Mutations in a minibinder designed against a DUF6171 family protein

The target was a DUF6171 family protein from Eubacteriales.

Target sequence: MKYICKRCMVFQEDEAELLPKIQSYIDTLDNSIKVHETIYQERLQHCENCSDLINGICKHCGCFVLVRAIKRKLHCPHPKLPKW

Starting binder sequence: SKEEVKDFFDTIVNIFKNFKKWFVDEKDRKIKKLKKIAKSLFRRLPSQALEILKSGDDDIDEEALEKFMKDMREFMKVLRKAYLLMLENELKN

Computed backbone of the complex, before any changes:
């Protein structure tokens, strides 16, 4: 994972504990359900700039954006103005 | 710092508003236990934050600030641990 969402890593140990587990989850997912890395990074940039991102969690869906953004069939959960 | 406390307080309030969405219909015993711990921590955090924010800028109780940061850190760890377990359960199915 080249891009690290800084607003997703609130505490120093999050990079040591949260990121490896999310990466392992993503690596285990079937490639058919994942977006390409470039699209993933673009989605994360939109979330990084979004006022509805709260400690790595989008208030509209209640999911970690690091997990939601990798899934091909999902899109930004904003009901009126989805960013991706 | 008081600004960091305010940011975490606002974060906690918004997370509480969406808390049910994270664990709807979850039956895993480990996740239920983590939810219970998270709820207990959540109930203490707003009053701790308000106590710090009510003090003057130069009179911030360092012990109260440290306790708030410790409890906030633990709250976020518990929530993230529960969410990661839900992801692991998803992969098993």
């Amino acid at each position: 994972m080249k891009y690290i969402c800084k607003r997703c890593m609130v505490f120093q140990e999050d990079e040591a504990e949260l990121l490896p587990k999310i990466q392992s989850y993503i690596d285990t997912l079937d490639n058919s359900i994942k977006v390409h890395e470039t699209i993933y990074q673009e989605r994360l940039q939109h979330c990084e700039n979004c006022s509805d991102l709260i400690n790595g969690i989008c208030k509209h869906c209640g999911c970690f954006v690091l997990v939601r953004a990798i899934k091909r069939k999902l899109h930004c959960p904003h009901p009126k103005l989805p960013k991706w | 710092s008081k600004e960091e406390v305010k940011d975490f307080f606002d974060t906690i309030v918004n997370i509480f508003k969406n808390f049910k969405k994270w664990f709807v219909d979850e039956k895993d015993r480990k996740i239920k236990k983590l939810k219970k711990i998270a709820k207990s921590l959540f109930r203490r955090l707003p009053s701790q934050a308000l106590e710090i924010l009510k003090s003057g800028d130069d009179d911030i109780d360092e012990e109260a600030l440290e306790k708030f940061m410790k409890d906030m850190r633990e709250f976020m760890k518990v929530l993230r641990k529960a969410y990661l377990l839900m992801l692991e359960n998803e992969l098993k199915n």

All structures and binding effects described here were computed by a model, and none was measured experimentally.

1. The first design carried L91->E, in the binder's third helix. The starting binder could not be placed reliably on the target, so L91 had no known partners. Computed binding went down. Replacing the hydrophobic side chain with an acidic one left the placement uncertain, and no contacts could explain the decline.

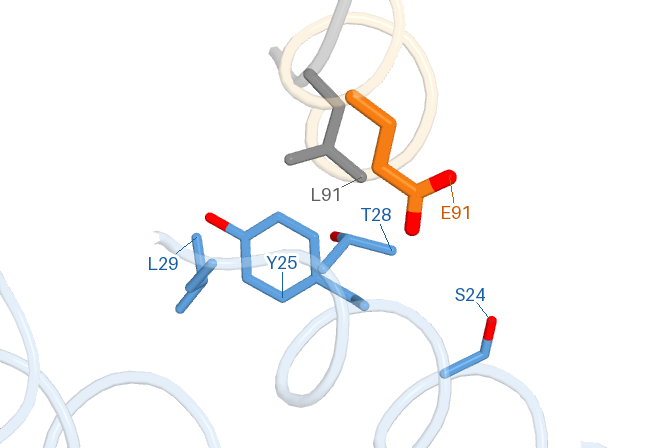
L91->E near target S24, Y25, T28 and L29, with the old side chain gray, the new one orange and the target's residues blue. In every panel, a dashed line is a polar contact in that particular model; the text follows the consensus of the predictions, so the two can differ.

2. E90->M and L91->K were made together in the starting binder, where neither helix 3 residue had defined contacts. The pair came out behind in the prediction. It removed an acid and added a base without settling the binding mode, and the effects of the two mutations could not be separated.

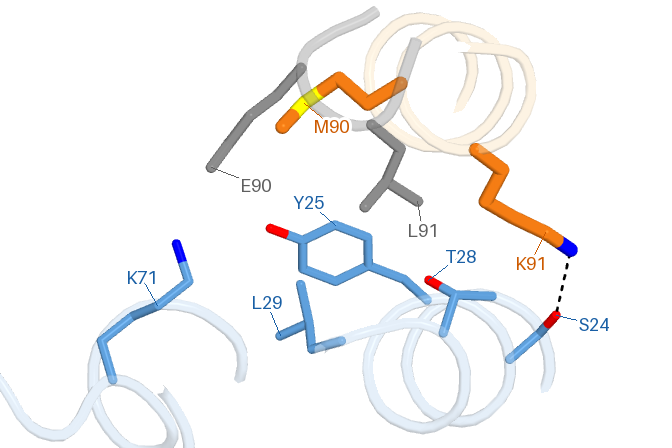
E90->M and L91->K with target S24, Y25, T28, L29 and K71.

3. R73->E and E90->K reversed two charges on helix 3, again at positions with no established partners. Predicted binding was reduced. The model still found no dependable arrangement, so the cause remained unclear and the starting sequence was retained.

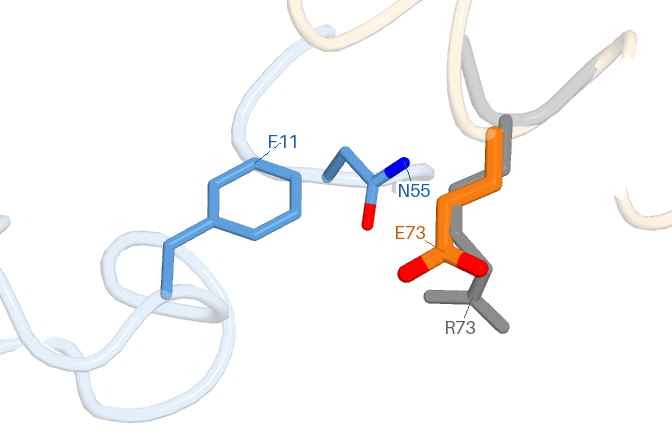
R73->E near target F11 and N55, with the old binder superimposed on the new pose.

4. The next design combined R73->Q and K77->R, one turn apart on helix 3 of the still unplaced starting binder. It was predicted to bind better and became the best design so far. A defined complex emerged, in which binder Q73 and R77 both lay against target F11, and R77 formed a salt bridge with target E13. Arginine plausibly suited this loop because it can cover an aromatic ring while reaching a nearby acid, although neither mutation was tested alone.

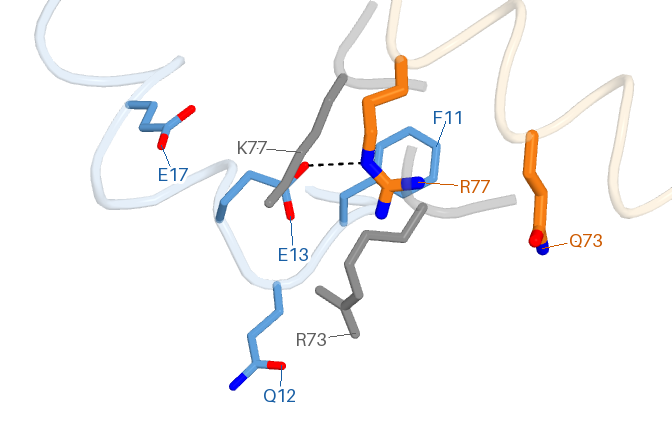
R73->Q and K77->R with target F11, Q12, E13 and E17.

5. E90->L replaced a helix 3 glutamate that rested against target Y25 and hydrogen-bonded to it. Computed binding fell. The binder no longer had a reliable position. Leucine can lie against a tyrosine ring but cannot accept a hydrogen bond, so a polar side chain may have fitted this site better.

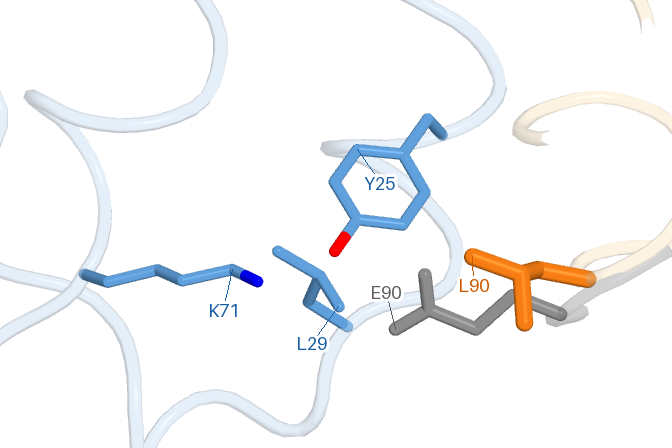
E90->L with target Y25, L29 and K71.

6. L84->F enlarged a helix 3 side chain that packed against L18 and K21 on a target helix. This design was predicted to bind worse. Its placement became uncertain, perhaps because the rigid aromatic ring needed more room than was available between the two helices.

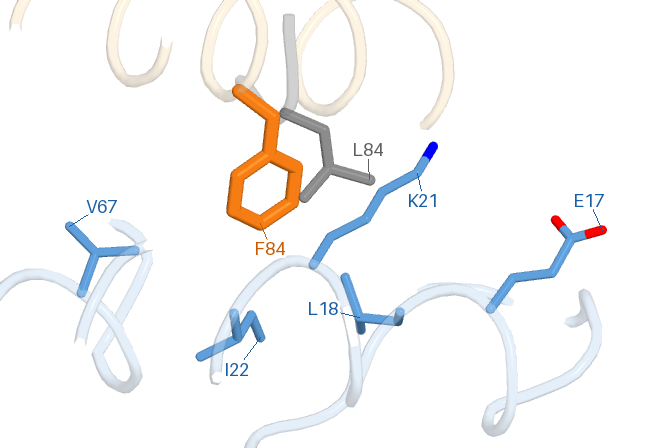
L84->F with target E17, L18, K21, I22 and V67.

7. L84->K and L87->Y changed two helix 3 leucines, the first touching target L18 and K21 and the second target Y25 and V67. The design came out far behind in the prediction. No trustworthy complex remained. The lysine might have been repelled by target K21, and the tyrosine might have crowded a hydrophobic patch, but their separate costs were unknown.

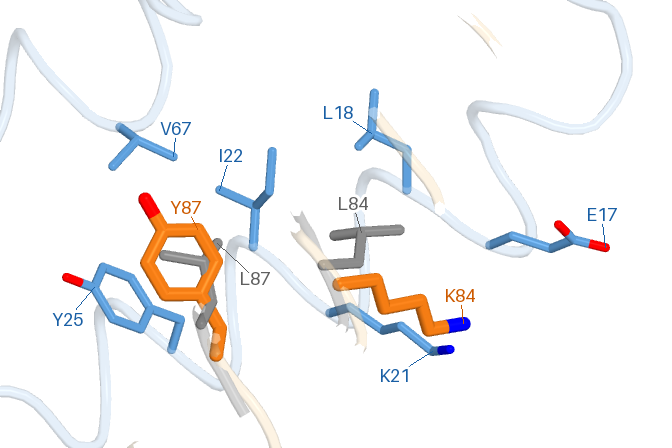
L84->K and L87->Y near target L18, K21, Y25 and V67, with the variant overlaid on the earlier pose.

8. In helix 1, N18->I replaced an asparagine that hydrogen-bonded to the backbone of target C61 and G62. Predicted binding was essentially unchanged, and the mutation was not kept. The isoleucine packed against the same residues, and binder W22 gained contact with target C63. Meanwhile, binder D7 lost its salt bridge to target K59, binder N14 its hydrogen bond to the K59 backbone, and binder I15 its contact with target G62. New nonpolar packing may have roughly offset these losses.

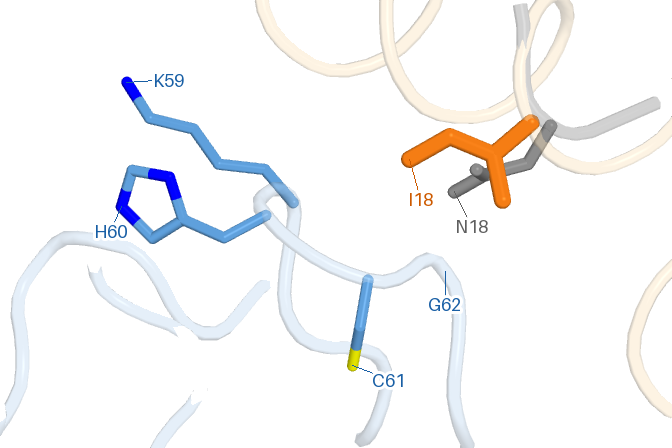
N18->I near target K59, H60, C61 and G62, with the old binder superimposed on the new pose.

9. M76->V and R80->Q shortened two helix 3 residues. M76 touched target F11 and I57. R80 lay against target F11 and F64, hydrogen-bonded to the backbone of target C8 and N55, and formed a salt bridge with target D14. Predicted binding was reduced. The model lost its clear placement of the binder. Glutamine lacks arginine's charge and reach, which was a likely cause, though the shorter, branched valine could also have contributed.

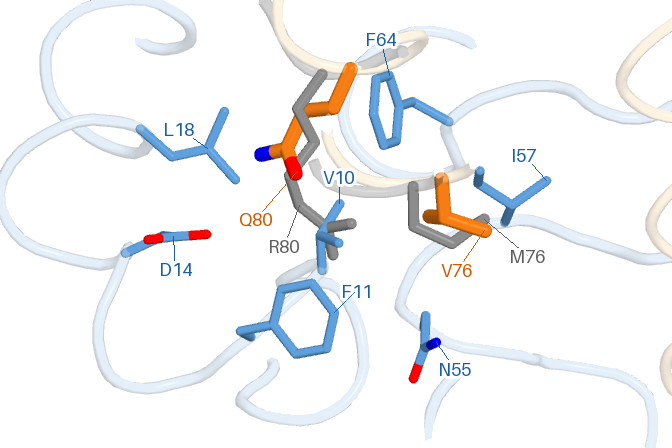
M76->V and R80->Q with target F11, D14, N55, I57 and F64.

10. L91->K was made on its own, near the end of helix 3, where the leucine packed against target Y25 and T28. Computed binding went down. The new contacts could not be resolved. Since glutamate had also been unfavorable here in design 1, this patch appeared to prefer a hydrophobic side chain to either charge.

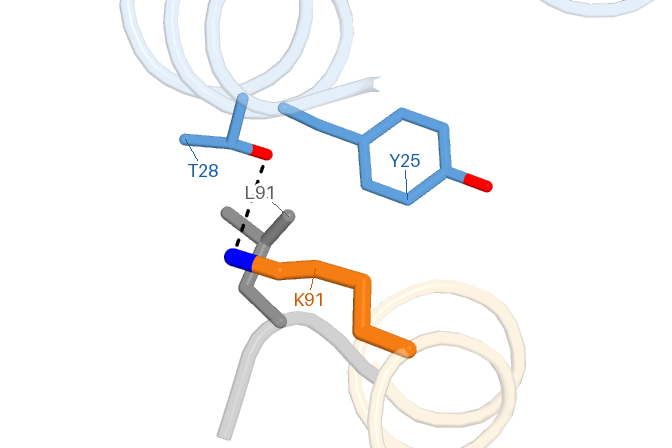
L91->K with target Y25 and T28.

11. R80->H and E90->K replaced the arginine that engaged target C8, F11, D14, N55 and F64 and the glutamate that hydrogen-bonded to target Y25. The design was predicted to bind much worse. It had no well-defined position on the target. Histidine, short and mostly neutral, probably could not reproduce the arginine's network, and lysine cannot accept a hydrogen bond as glutamate does. Either or both could have been responsible.

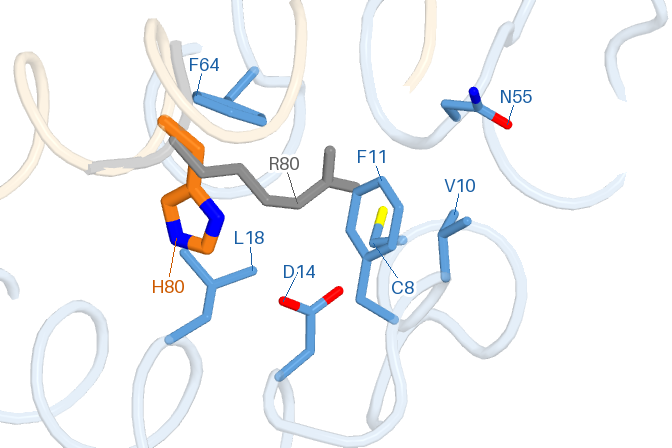
R80->H near target C8, F11, D14, N55 and F64, with the variant overlaid on the earlier pose.

12. L84->A trimmed the binder leucine facing target L18 and K21 to a methyl group. Predicted binding was improved, and this became the best design so far. The alanine still touched both residues. Binder N18 gained packing against target G62 and binder R77 against target E13, while binder L87 moved from target V67 to I22 and binder E90 lost its hydrogen bond to target Y25. Together with the results for phenylalanine and lysine, this suggested a tight site where a small residue let the helices settle together.

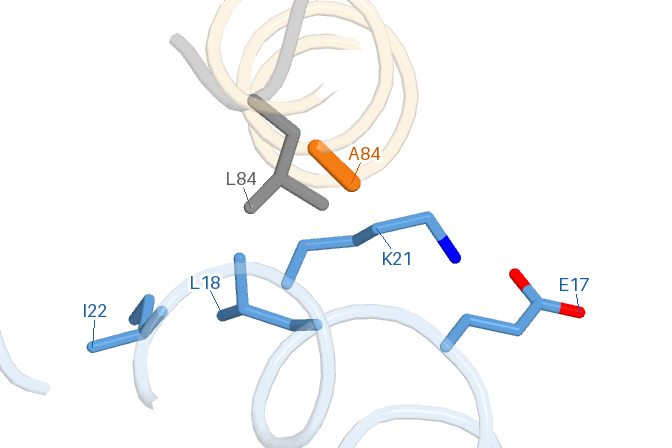
L84->A with target E17, L18, K21 and I22.

13. E88->M removed the charge from a helix 3 residue lying against target K21. Computed binding dropped sharply. The complex could no longer be modelled with confidence. Although no salt bridge had been present in the parent model, the glutamate may have provided an attraction to the lysine that methionine could not.

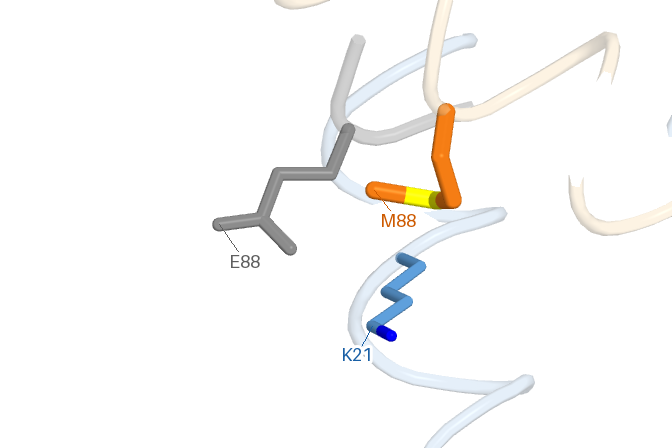
E88->M with target K21.

14. I15->E and E88->R altered helices 1 and 3 together. I15 had packed against target I57 and G62, and E88 against target K21. Predicted binding was greatly reduced. The binder's position was again unresolved. The pair presumably put an acid against a nonpolar surface and a base beside a lysine, and either mismatch could have been costly.

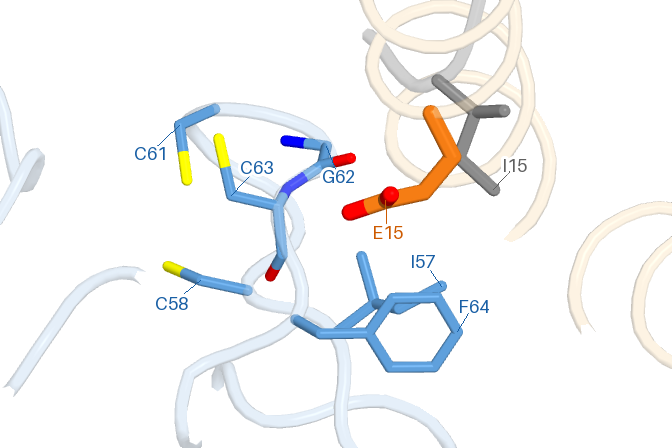
I15->E near target I57, G62, C63 and F64, with the variant overlaid on the earlier pose.

15. N14->S and Y83->L introduced smaller residues into helices 1 and 3. N14 had hydrogen-bonded to the backbone of target K59 and touched target H60 and C61, while Y83 lay against target F64 and V67. The design came out far ahead in the prediction and became the best design so far. Binder S14 now touched target K59, and binder L83 packed against target C63 and F64. Along helix 1, I12 and I15 gained contact with target I54, and I15 also with target K59. Binder D7 lost its contact with target I54 and its salt bridge to target K59, and binder T11 left target I57. The reduced bulk may have let helix 1 shift into a better hydrophobic fit with the loop, but neither mutation could be credited alone.

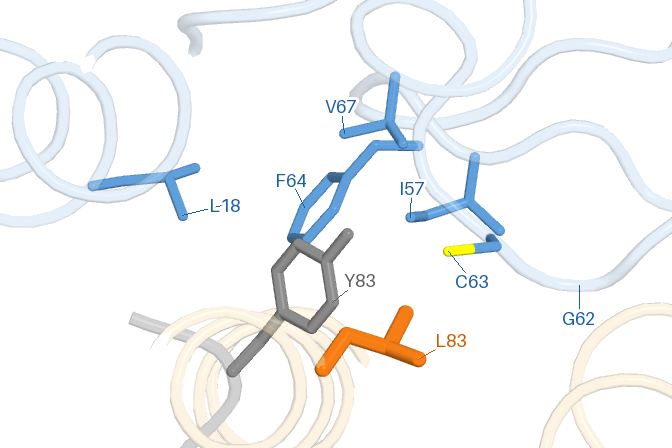
Y83->L with target L18, I57, G62, C63, F64 and V67.

16. T11->A changed a helix 1 residue touching target I54 and K59, and Q73->M changed a helix 3 residue touching target F11. Computed binding went down. Both new residues kept those partners, and binder N18 gained contact with target G62. However, binder I12, L79 and L83 parted from target I54, I57 and C63, respectively. Looser hydrophobic packing was a possible explanation, though it could not be traced to either mutation.

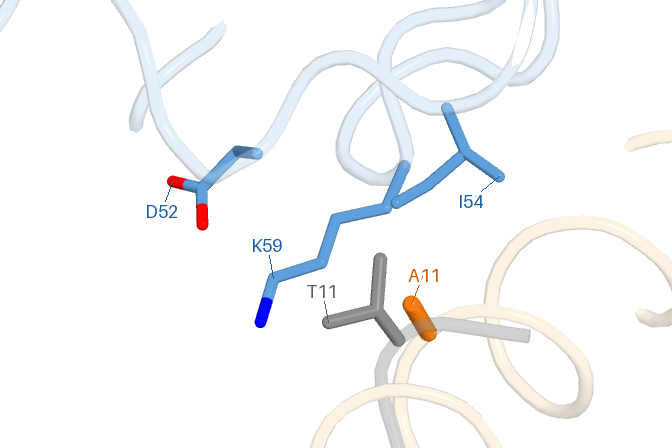
T11->A with target D52, I54 and K59.

17. F8->L in helix 1 was paired with E88->M in helix 3. F8 packed against target I54, and E88 by now formed a salt bridge with target K21. This combination was predicted to bind worse. Each new residue still touched the same partner, but the salt bridge was gone. Binder I12 and I15 also lost target I54 and binder L83 lost target C63, whereas binder R80 gained packing against target N55. In view of design 13, removing the acid was the likelier cause.

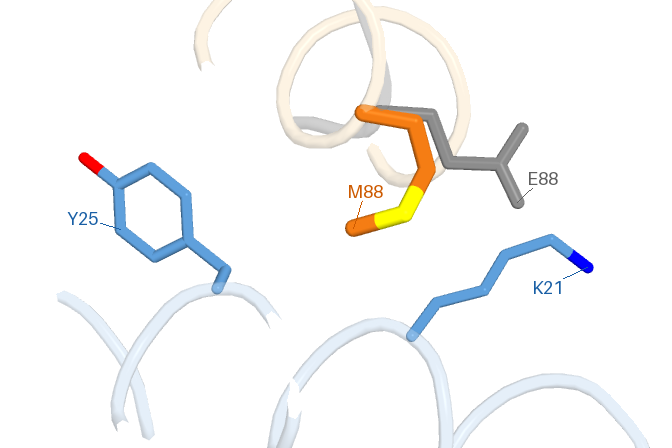
E88->M with target K21 and Y25.

18. F8->L was then made alone, replacing the aromatic ring against target I54 while E88 stayed in place. Computed binding went up, and the mutation was kept. Binder L8 still packed against target I54, so the contacts did not explain the gain. The comparison did, however, point to E88->M as the source of the decline in design 17.

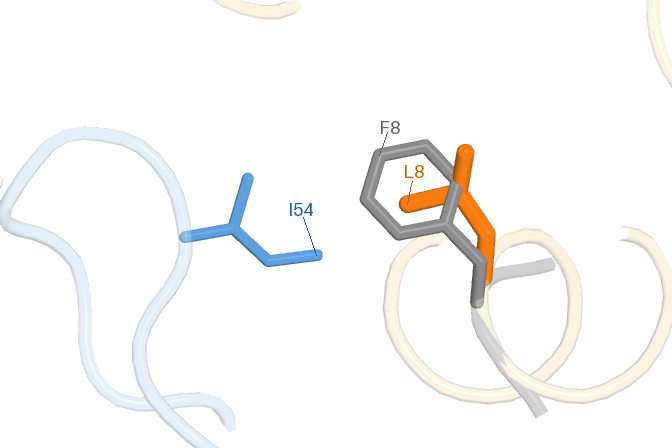
F8->L with target I54.

Design 18 was the best overall, with a confidently modelled interface and far better predicted binding than the start. It carried F8->L, N14->S, R73->Q, K77->R, Y83->L and L84->A.

Final binder sequence: SKEEVKDLFDTIVSIFKNFKKWFVDEKDRKIKKLKKIAKSLFRRLPSQALEILKSGDDDIDEEALEKFMKDMQEFMRVLRKALALMLENELKN

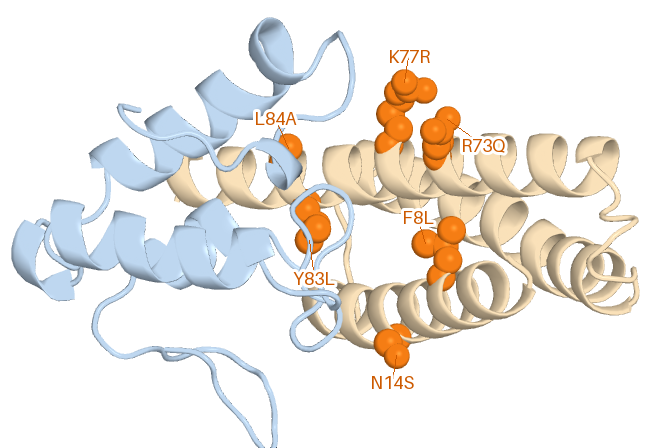
The final complex, with the target pale blue, the binder pale orange and the side chains that differ from the start shown as orange spheres.

The predictions favored a binder that engaged this target with two helices. On helix 1, aliphatic L8, I12 and I15, together with T11 and the small S14, covered the target loop at I54, I57 and K59. Binder N18 and W22 hydrogen-bonded to the target backbone from K59 to C61, although isoleucine was tolerated at binder position 18.

On helix 3, the favored nonpolar residues were M76 and L79 against target I57, L83 against target C63 and F64, L87 against target I22, Y25, F64 and V67, and L91 against target S24, Y25 and T28. Binder position 84 did best with a small side chain. Binder Q73, R77 and R80 surrounded target F11, with the arginines pairing with target E13 and D14 and R80 also reaching the target backbone. Glutamates at binder positions 88 and 90 complemented target K21 and Y25.

The predictions disfavored bulk at binder position 84, charge at 91 and loss of the acid at 88 or 90. On the weaker evidence of paired mutations, they also argued against shortening binder R80, placing a charge at 15 or putting tyrosine at 83 or 87.